Nanobody variants against an XRE family transcriptional regulator

An aspartate on a target loop, ringed by binder side chains, was the most distinctive residue of this site. The target was an XRE family transcriptional regulator from Chloroflexota, or possibly one domain of it. All structures and binding outcomes here were computed, not measured.

Target sequence: MNSHLRILIAQKELRERRRLSVRVIAEESGASRSAIERLMNNTIREVPLDDLARLCVWLDCQPGDILRLEPLPEEPAR

Starting nanobody: EVQLVESGGGVVQPGGSLRLSCAASGFTFSYLEMYWYRQAAGIERELIASINTYGHKYYVDSVKGRFTISRDNSENTMYLQMNSLRAEDTGLYYCAARDTRVSLIEAELYWGQGTLVTVSS

The predicted pose of the binder on its target:
Amino acid sequence: MNSHLRILIAQKELRERRRLSVRVIAEESGASRSAIERLMNNTIREVPLDDLARLCVWLDCQPGDILRLEPLPEEPAR
Amino acid sequence: EVQLVESGGGVVQPGGSLRLSCAASGFTFSYLEMYWYRQAAGIERELIASINTYGHKYYVDSVKGRFTISRDNSENTMYLQMNSLRAEDTGLYYCAARDTRVSLIEAELYWGQGTLVTVSS
Repeated sequence: MNSHLRILIAQKELRERRRLSVRVIAEESGASRSAIERLMNNTIREVPLDDLARLCVWLDCQPGDILRLEPLPEEPAR
Repeated sequence: EVQLVESGGGVVQPGGSLRLSCAASGFTFSYLEMYWYRQAAGIERELIASINTYGHKYYVDSVKGRFTISRDNSENTMYLQMNSLRAEDTGLYYCAARDTRVSLIEAELYWGQGTLVTVSS
């Protein structure tokens, strides 16, 4: 299981033309700084569901956009 | 197919108010995260406010407390109430939208054509 939070944050930064530090993410979303940091660094083994929900509401996305299973070995494109 | 159309721009004195509207068609409006951007002459567009599908709002510091973003999903319309207008608020105001059903990695903004706001004495 991998976290894509860093990628989603980078896209939000590009779309909104602003920087989103951990402090700003926490202030705007209400998610804990610890959960944000671990999801950004992909070091999390657990995530409180409330923190995940707050990030999803703030990003306007689904949990599966943030938490991804590793893909199966890639096959050639058709 | 899809359109965003801004209206409500005009000429106003400093300290005055305007209300901008952005009408969306060809979308399921309740799935749109909506934005207002502003472009002054010779400057790139800047985000000034956003409202997502949950009603979560964001404002840049320069308009916070003076501008209010809102949406009416039954009318497929987003609004920007602009109070205490200043000369530096002069510019083209653009509506933009993100369809939240599209993957965040692939999502791009749809843009309106803009409405002009001029704040002059």

Numbering runs sequentially along each chain, without an antibody scheme. The aspartate, target D60, met binder N52, T53 and Y54 from CDR2 and R98 and T100 from CDR3, with E33 of CDR1 nearby. The starting nanobody served as the current lead until a variant outranked it.

1. The N52F/H56M variant showed greatly reduced predicted binding. In CDR2, N52 had hydrogen-bonded to the backbone of target V57 and rested against D60, while H56 only grazed target E28. Phenylalanine cannot make that bond, a plausible cost, though the variant could not be placed reliably.

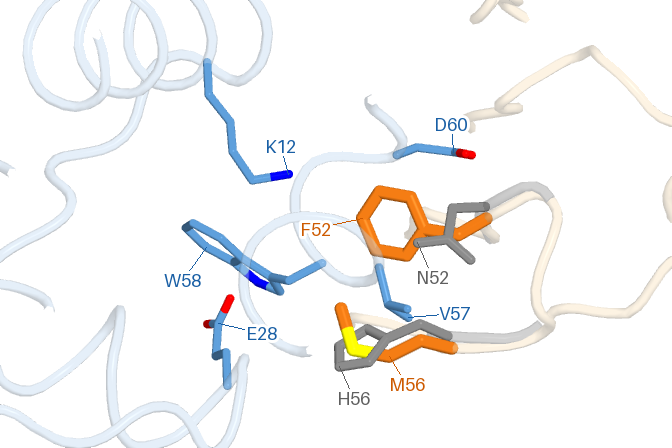
N52F/H56M laid onto the earlier pose near target K12, E28, V57, W58 and D60, with old side chains gray, new ones orange and target residues blue. Here and below, any dashes link polar atoms that lie close in one sampled model; the description keeps to bonds found in a majority of the models.

2. Under N52V, predicted affinity fell steeply, and no dependable pose emerged. This lone swap isolated binder position 52, suggesting that the amide's bond to the target V57 backbone mattered and that a nonpolar group of similar size was no substitute.

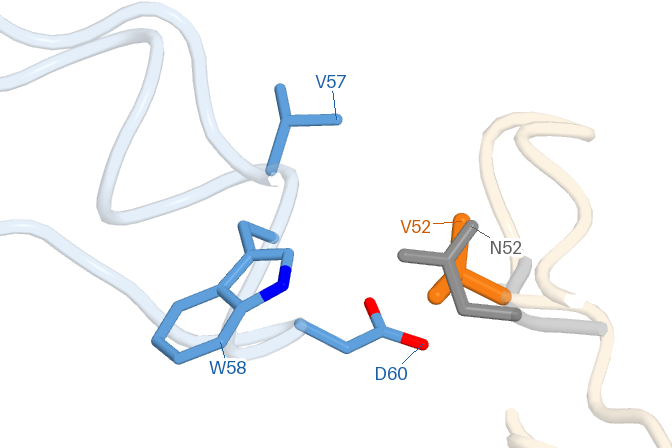
N52V beside target V57, W58 and D60.

3. The predicted effect of Y54E/I105L on binding was strongly negative. Binder Y54 had lain against target V57 and D60, and the backbone of I105 in CDR3 had bonded to target Q11. The new arrangement was uncertain, but glutamate may have been repelled by D60.

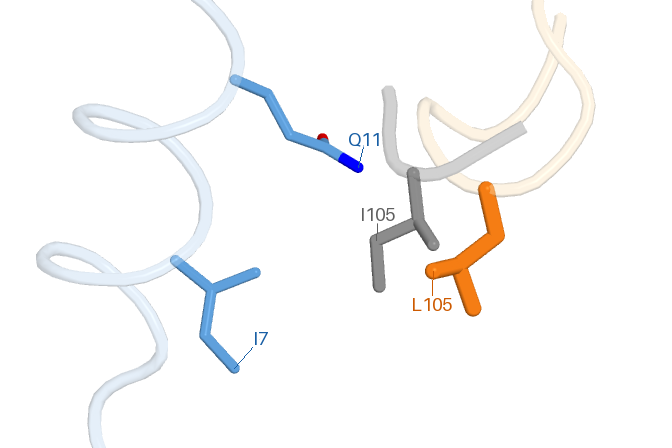
I105L laid onto the earlier pose, with target I7 and Q11.

4. The N52H/Y54F variant showed much weaker modelled binding, with no trustworthy placement. Phenylalanine preserved the ring that had covered target V57 and D60, whereas histidine changed the shape of the hydrogen-bond donor at binder position 52. Trial 2 made the latter the likelier cause.

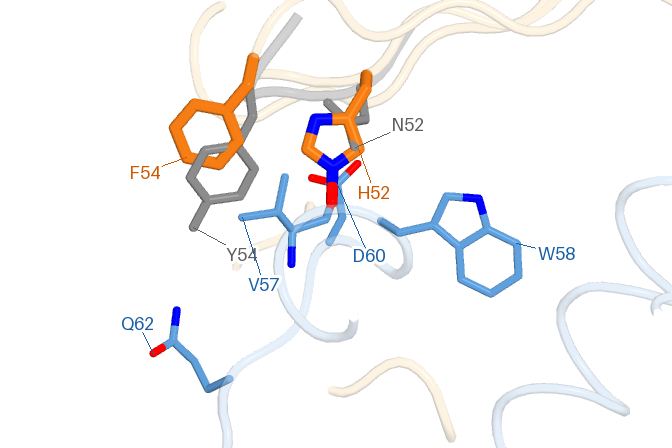
N52H/Y54F with target V57, W58, D60 and Q62.

5. Under E33K/I105L, computed affinity moved downward. Binder E33 had sat near the acidic target residues E16 and D60, so lysine might have seemed complementary. Without a reliable pose, the contacts did not explain the loss, and either swap could have caused it.

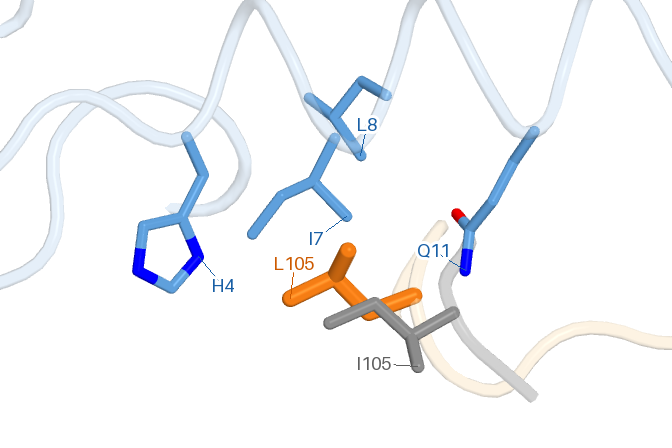
I105L among target H4, I7, L8 and Q11.

6. The effect of L109V on predicted binding was negative. L109 in CDR3 had leaned on R15 in a target helix. The shorter valine may have failed to reach the arginine's aliphatic stem, although its contacts remained unresolved.

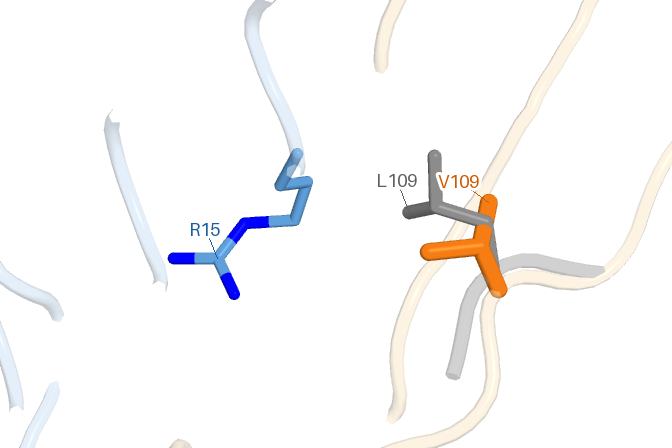
L109V superimposed on the earlier pose beside target R15.

7. The Y54F/Y58D variant showed sharply reduced predicted binding and no convincing pose. Y58 in CDR2 had packed against target R18. Aspartate offered an opposite charge but surrendered that broad aromatic surface; the hydroxyl lost from binder Y54 may also have mattered.

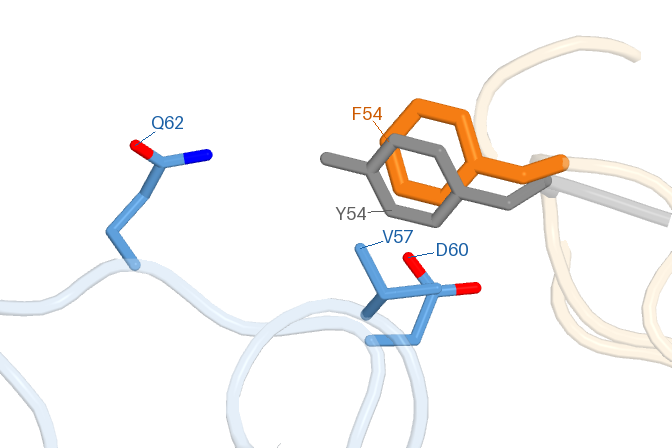
Y54F laid onto the earlier pose near target V57, D60 and Q62.

8. Under H56R/T100H, expected affinity dropped far. Binder H56 had only brushed target E28, while the compact T100 had fitted against target D60. Histidine may have crowded that spot, but the uncertain model could not separate the swaps.

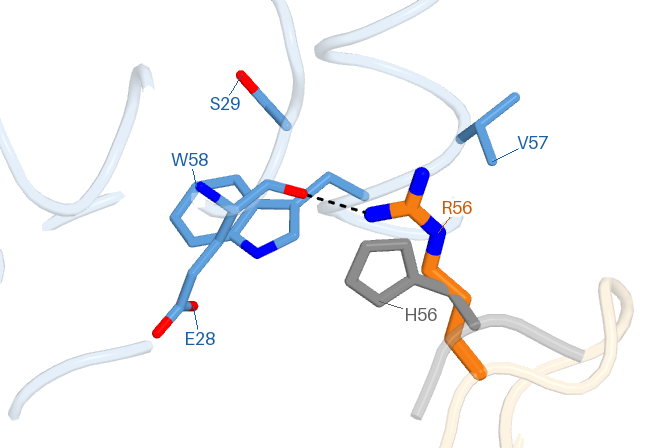
H56R with target E28, S29, V57 and W58.

9. The computed effect of E33K/T100Y on binding was heavily negative. Both binder positions had bordered target D60, and the variant found no credible placement. A ring at position 100 again accompanied a large loss, consistent with limited room, though lysine could have contributed.

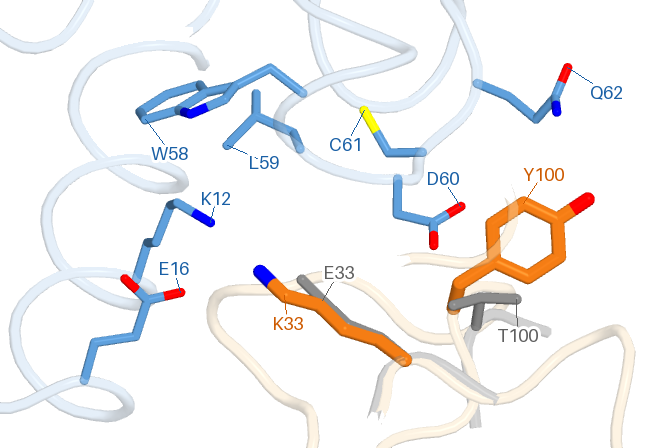
E33K/T100Y overlaid on the earlier pose, with target K12, E16 and W58 through Q62.

10. The K57I/I105P variant showed improved predicted binding and became the current lead. Binder position 57 made no consistent target contact before or after. P105 kept the backbone hydrogen bond to target Q11 and added packing against I7. Proline may also have stiffened CDR3, but neither swap was tested alone.

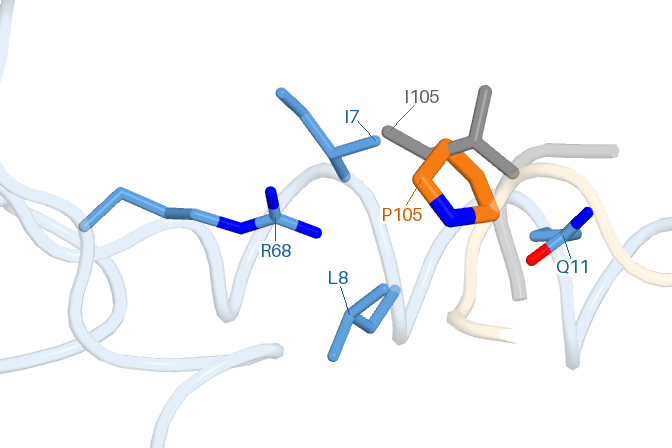
I105P with target I7, L8, Q11 and R68.

11. Under Y54H/H56L, predicted affinity moved upward, and both swaps joined the current lead. Binder H54 retained tyrosine's contact with target V57 but not its packing on D60. Binder H56 had by now settled against target V57 and W58, and leucine kept those contacts, perhaps suiting the nonpolar patch better. The credit could not be divided.

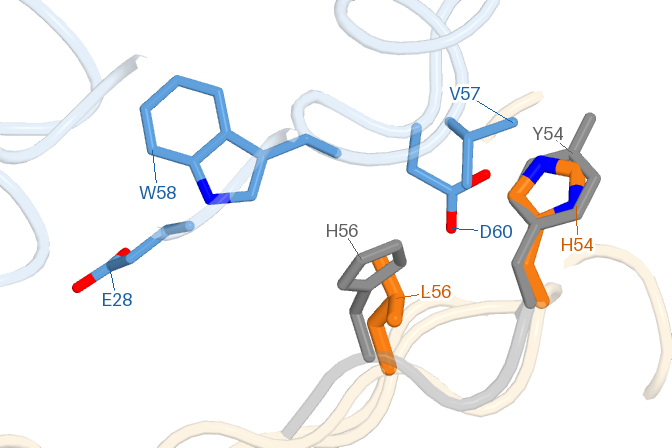
Y54H/H56L beside target E28, V57, W58 and D60.

12. The effect of N52R/L104I on modelled binding was strongly negative. Binder R52 bonded to the backbone of target W58 instead of V57 and brought positive charge near target K12 and R18. In CDR3, I104 still touched target L8 and C61 but lost D65 and the backbone bond to R68, while binder P105 left target I7 and L8. Repulsion and looser packing were both plausible causes.

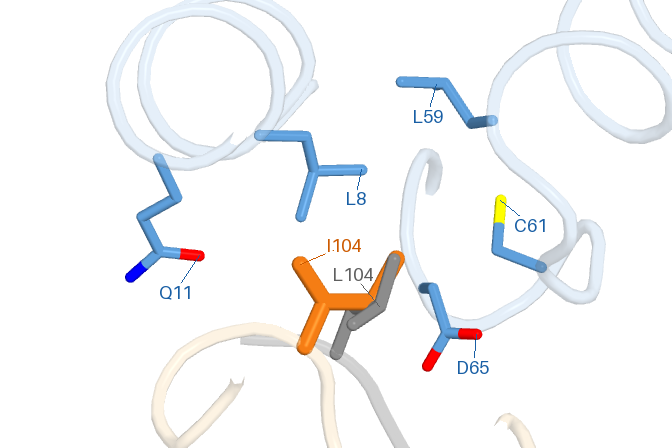
L104I among target L8, Q11, L59, C61 and D65.

13. The R98P/S103T variant showed far poorer computed binding. Proline removed the hydrogen bonds from binder R98 to the backbone of target L59 and D60, and T103 lost serine's faint contact with target D65. Binder T100 and L104 also lost packing, suggesting that the arginine had helped seat CDR3.

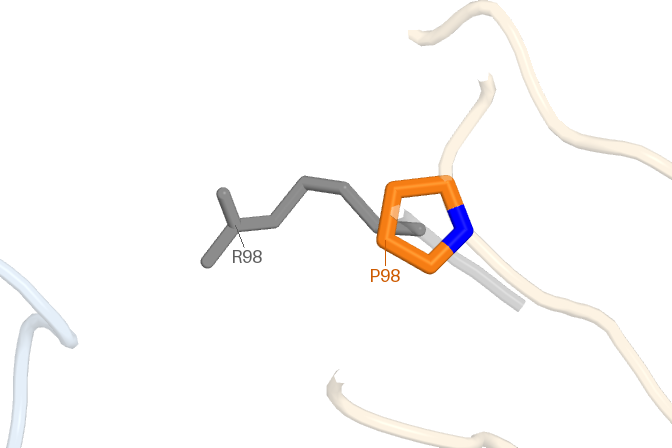
R98P with the old binder laid onto the new pose and no target residue close enough to draw.

14. Under E33D, predicted affinity fell sharply. The swap kept the negative charge that had sat near target D60 but shortened the side chain. No reliable pose resulted, and the old contacts did not explain so large a loss.

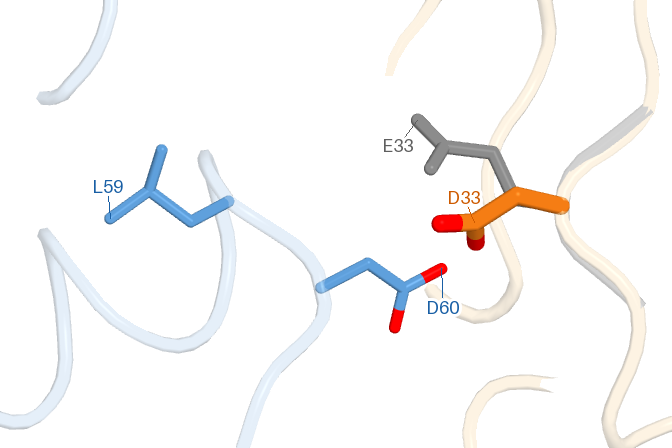
E33D laid onto the earlier pose near target L59 and D60.

15. The expected effect of E33R/N52Q on binding was severely negative, leaving the pose in doubt. Glutamine kept an amide at binder position 52, but its extra methylene may have misaligned the bond to target V57. Arginine's potential attraction to target D60 did not rescue the pair.

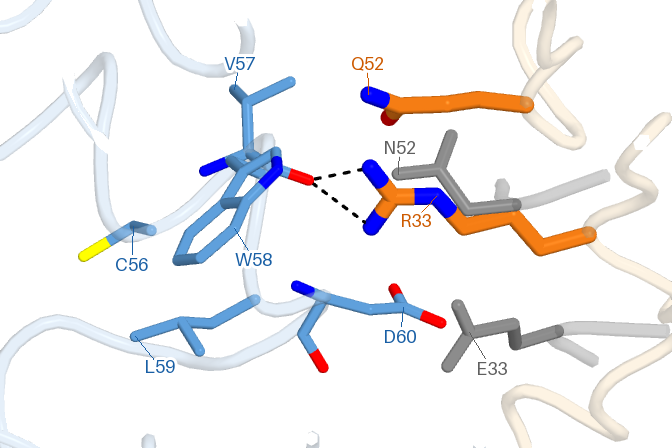
E33R/N52Q with target C56, V57, W58, L59 and D60.

16. The E33Y variant showed stronger predicted binding and became the current lead. Tyrosine removed a negative charge beside target D60, packed against that residue and hydrogen-bonded to target K12. Binder A107 gained a backbone bond to target R15, while binder Y35 lost its packing there. A neutral, polar ring apparently suited this spot between opposite charges.

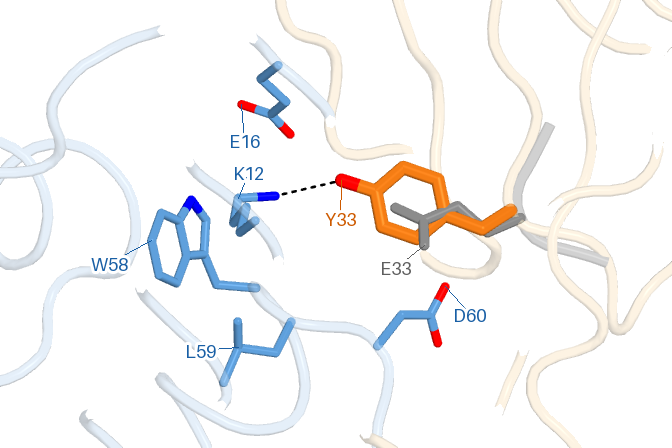
E33Y among target K12, E16, W58, L59 and D60.

17. Under L56Q/Y58A, modelled affinity moved downward. Binder Q56 held target W58 but lost V57, and A58 scarcely reached target R18. Further off, binder H54 and L104 lost hydrogen bonds that the current lead made to target D60 and D65, and P105 lost target I7. Thinner CDR2 packing seemed to loosen the wider interface.

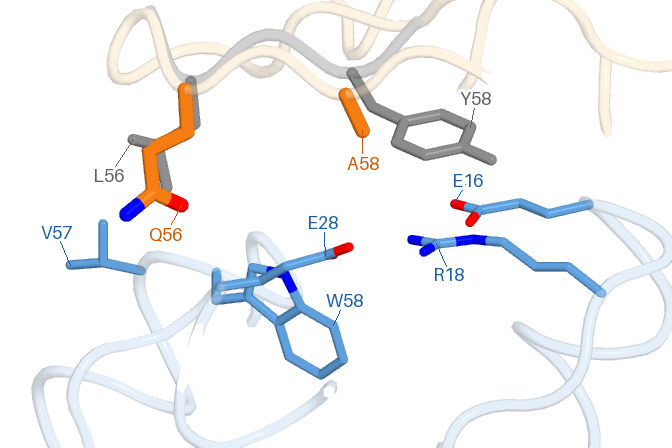
L56Q/Y58A with target E16, R18, E28, V57 and W58.

18. The predicted effect of N52R/R98Q on binding was strongly negative, with no dependable placement. The replaced side chains had hydrogen-bonded to the target backbone at V57, L59 and D60. Losing them probably outweighed any relief of repulsion between binder R98 and target R15.

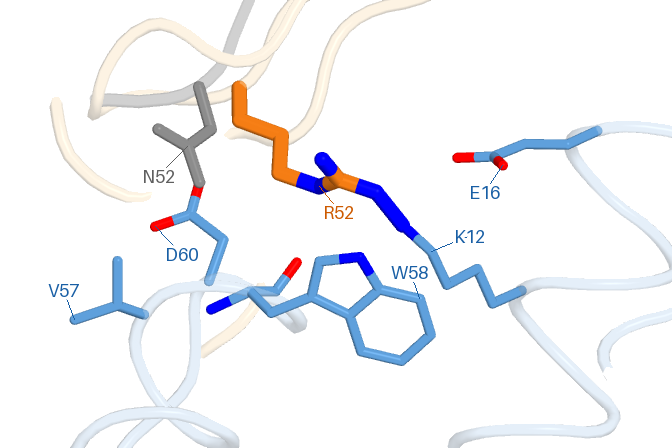
N52R near target K12, E16, V57, W58 and D60.

19. The Y33K/R98F variant showed greatly reduced computed binding. Binder K33 formed a salt bridge with target E16 but faced the like charge of K12, tyrosine's former partner. Binder F98 rested on target R15 without arginine's backbone bonds, and L104 lost target C61 and D65. The new contacts apparently could not repay those losses.

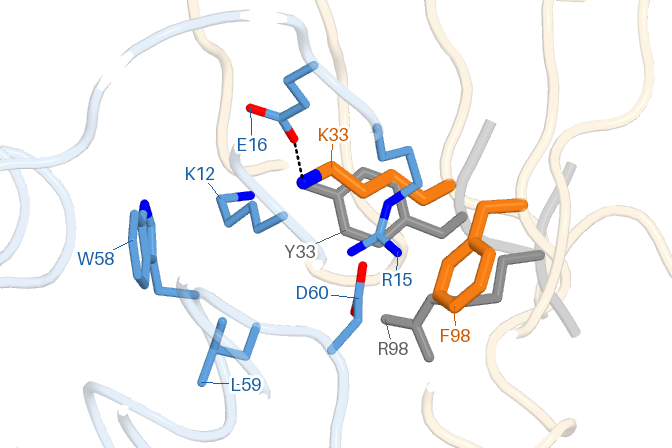
Y33K/R98F with target K12, R15, E16, W58, L59 and D60.

The best design overall came from trial 16. It carried E33Y/Y54H/H56L/K57I/I105P, had a confidently modelled interface and was predicted to bind far better than the start.

Final nanobody: EVQLVESGGGVVQPGGSLRLSCAASGFTFSYLYMYWYRQAAGIERELIASINTHGLIYYVDSVKGRFTISRDNSENTMYLQMNSLRAEDTGLYYCAARDTRVSLPEAELYWGQGTLVTVSS

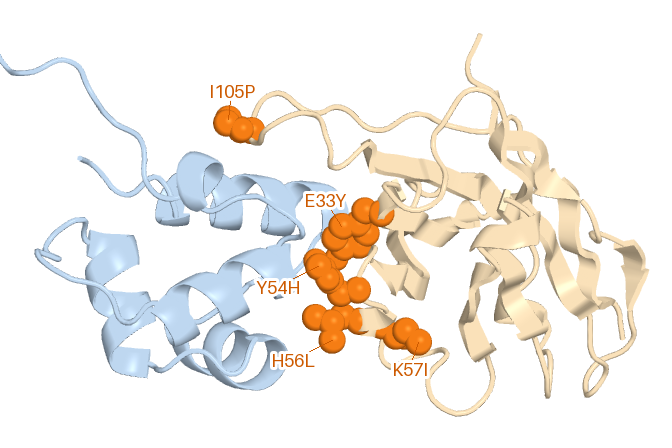
The final complex, with the target pale blue, the binder pale orange and side chains that differ from the start as orange spheres.

The predictions favored a binder that surrounded target D60 and hydrogen-bonded to the backbone around it. Binder N52 and R98 supplied those backbone bonds, and every variant replacing either fared far worse, though only position 52 was tested alone. Binder T53 and H54 also bonded to D60, the small T100 packed against it, and a neutral tyrosine at 33 linked it to target K12.

Around that core, the models favored nonpolar or aromatic packing: binder L56 on target V57 and W58, Y58 on target R18, L104 on target L8 and C61, P105 on target I7 and L8, and L109 on target R15. Framework Y37, L47 and E44 met target R15, E16 and R17 respectively, the last through a salt bridge, but were never varied. The predictions argued against charge at binder position 33 and a shorter side chain at 109 and, from paired swaps only, against rings at 100, an acid at 54 and removing the ring at 58.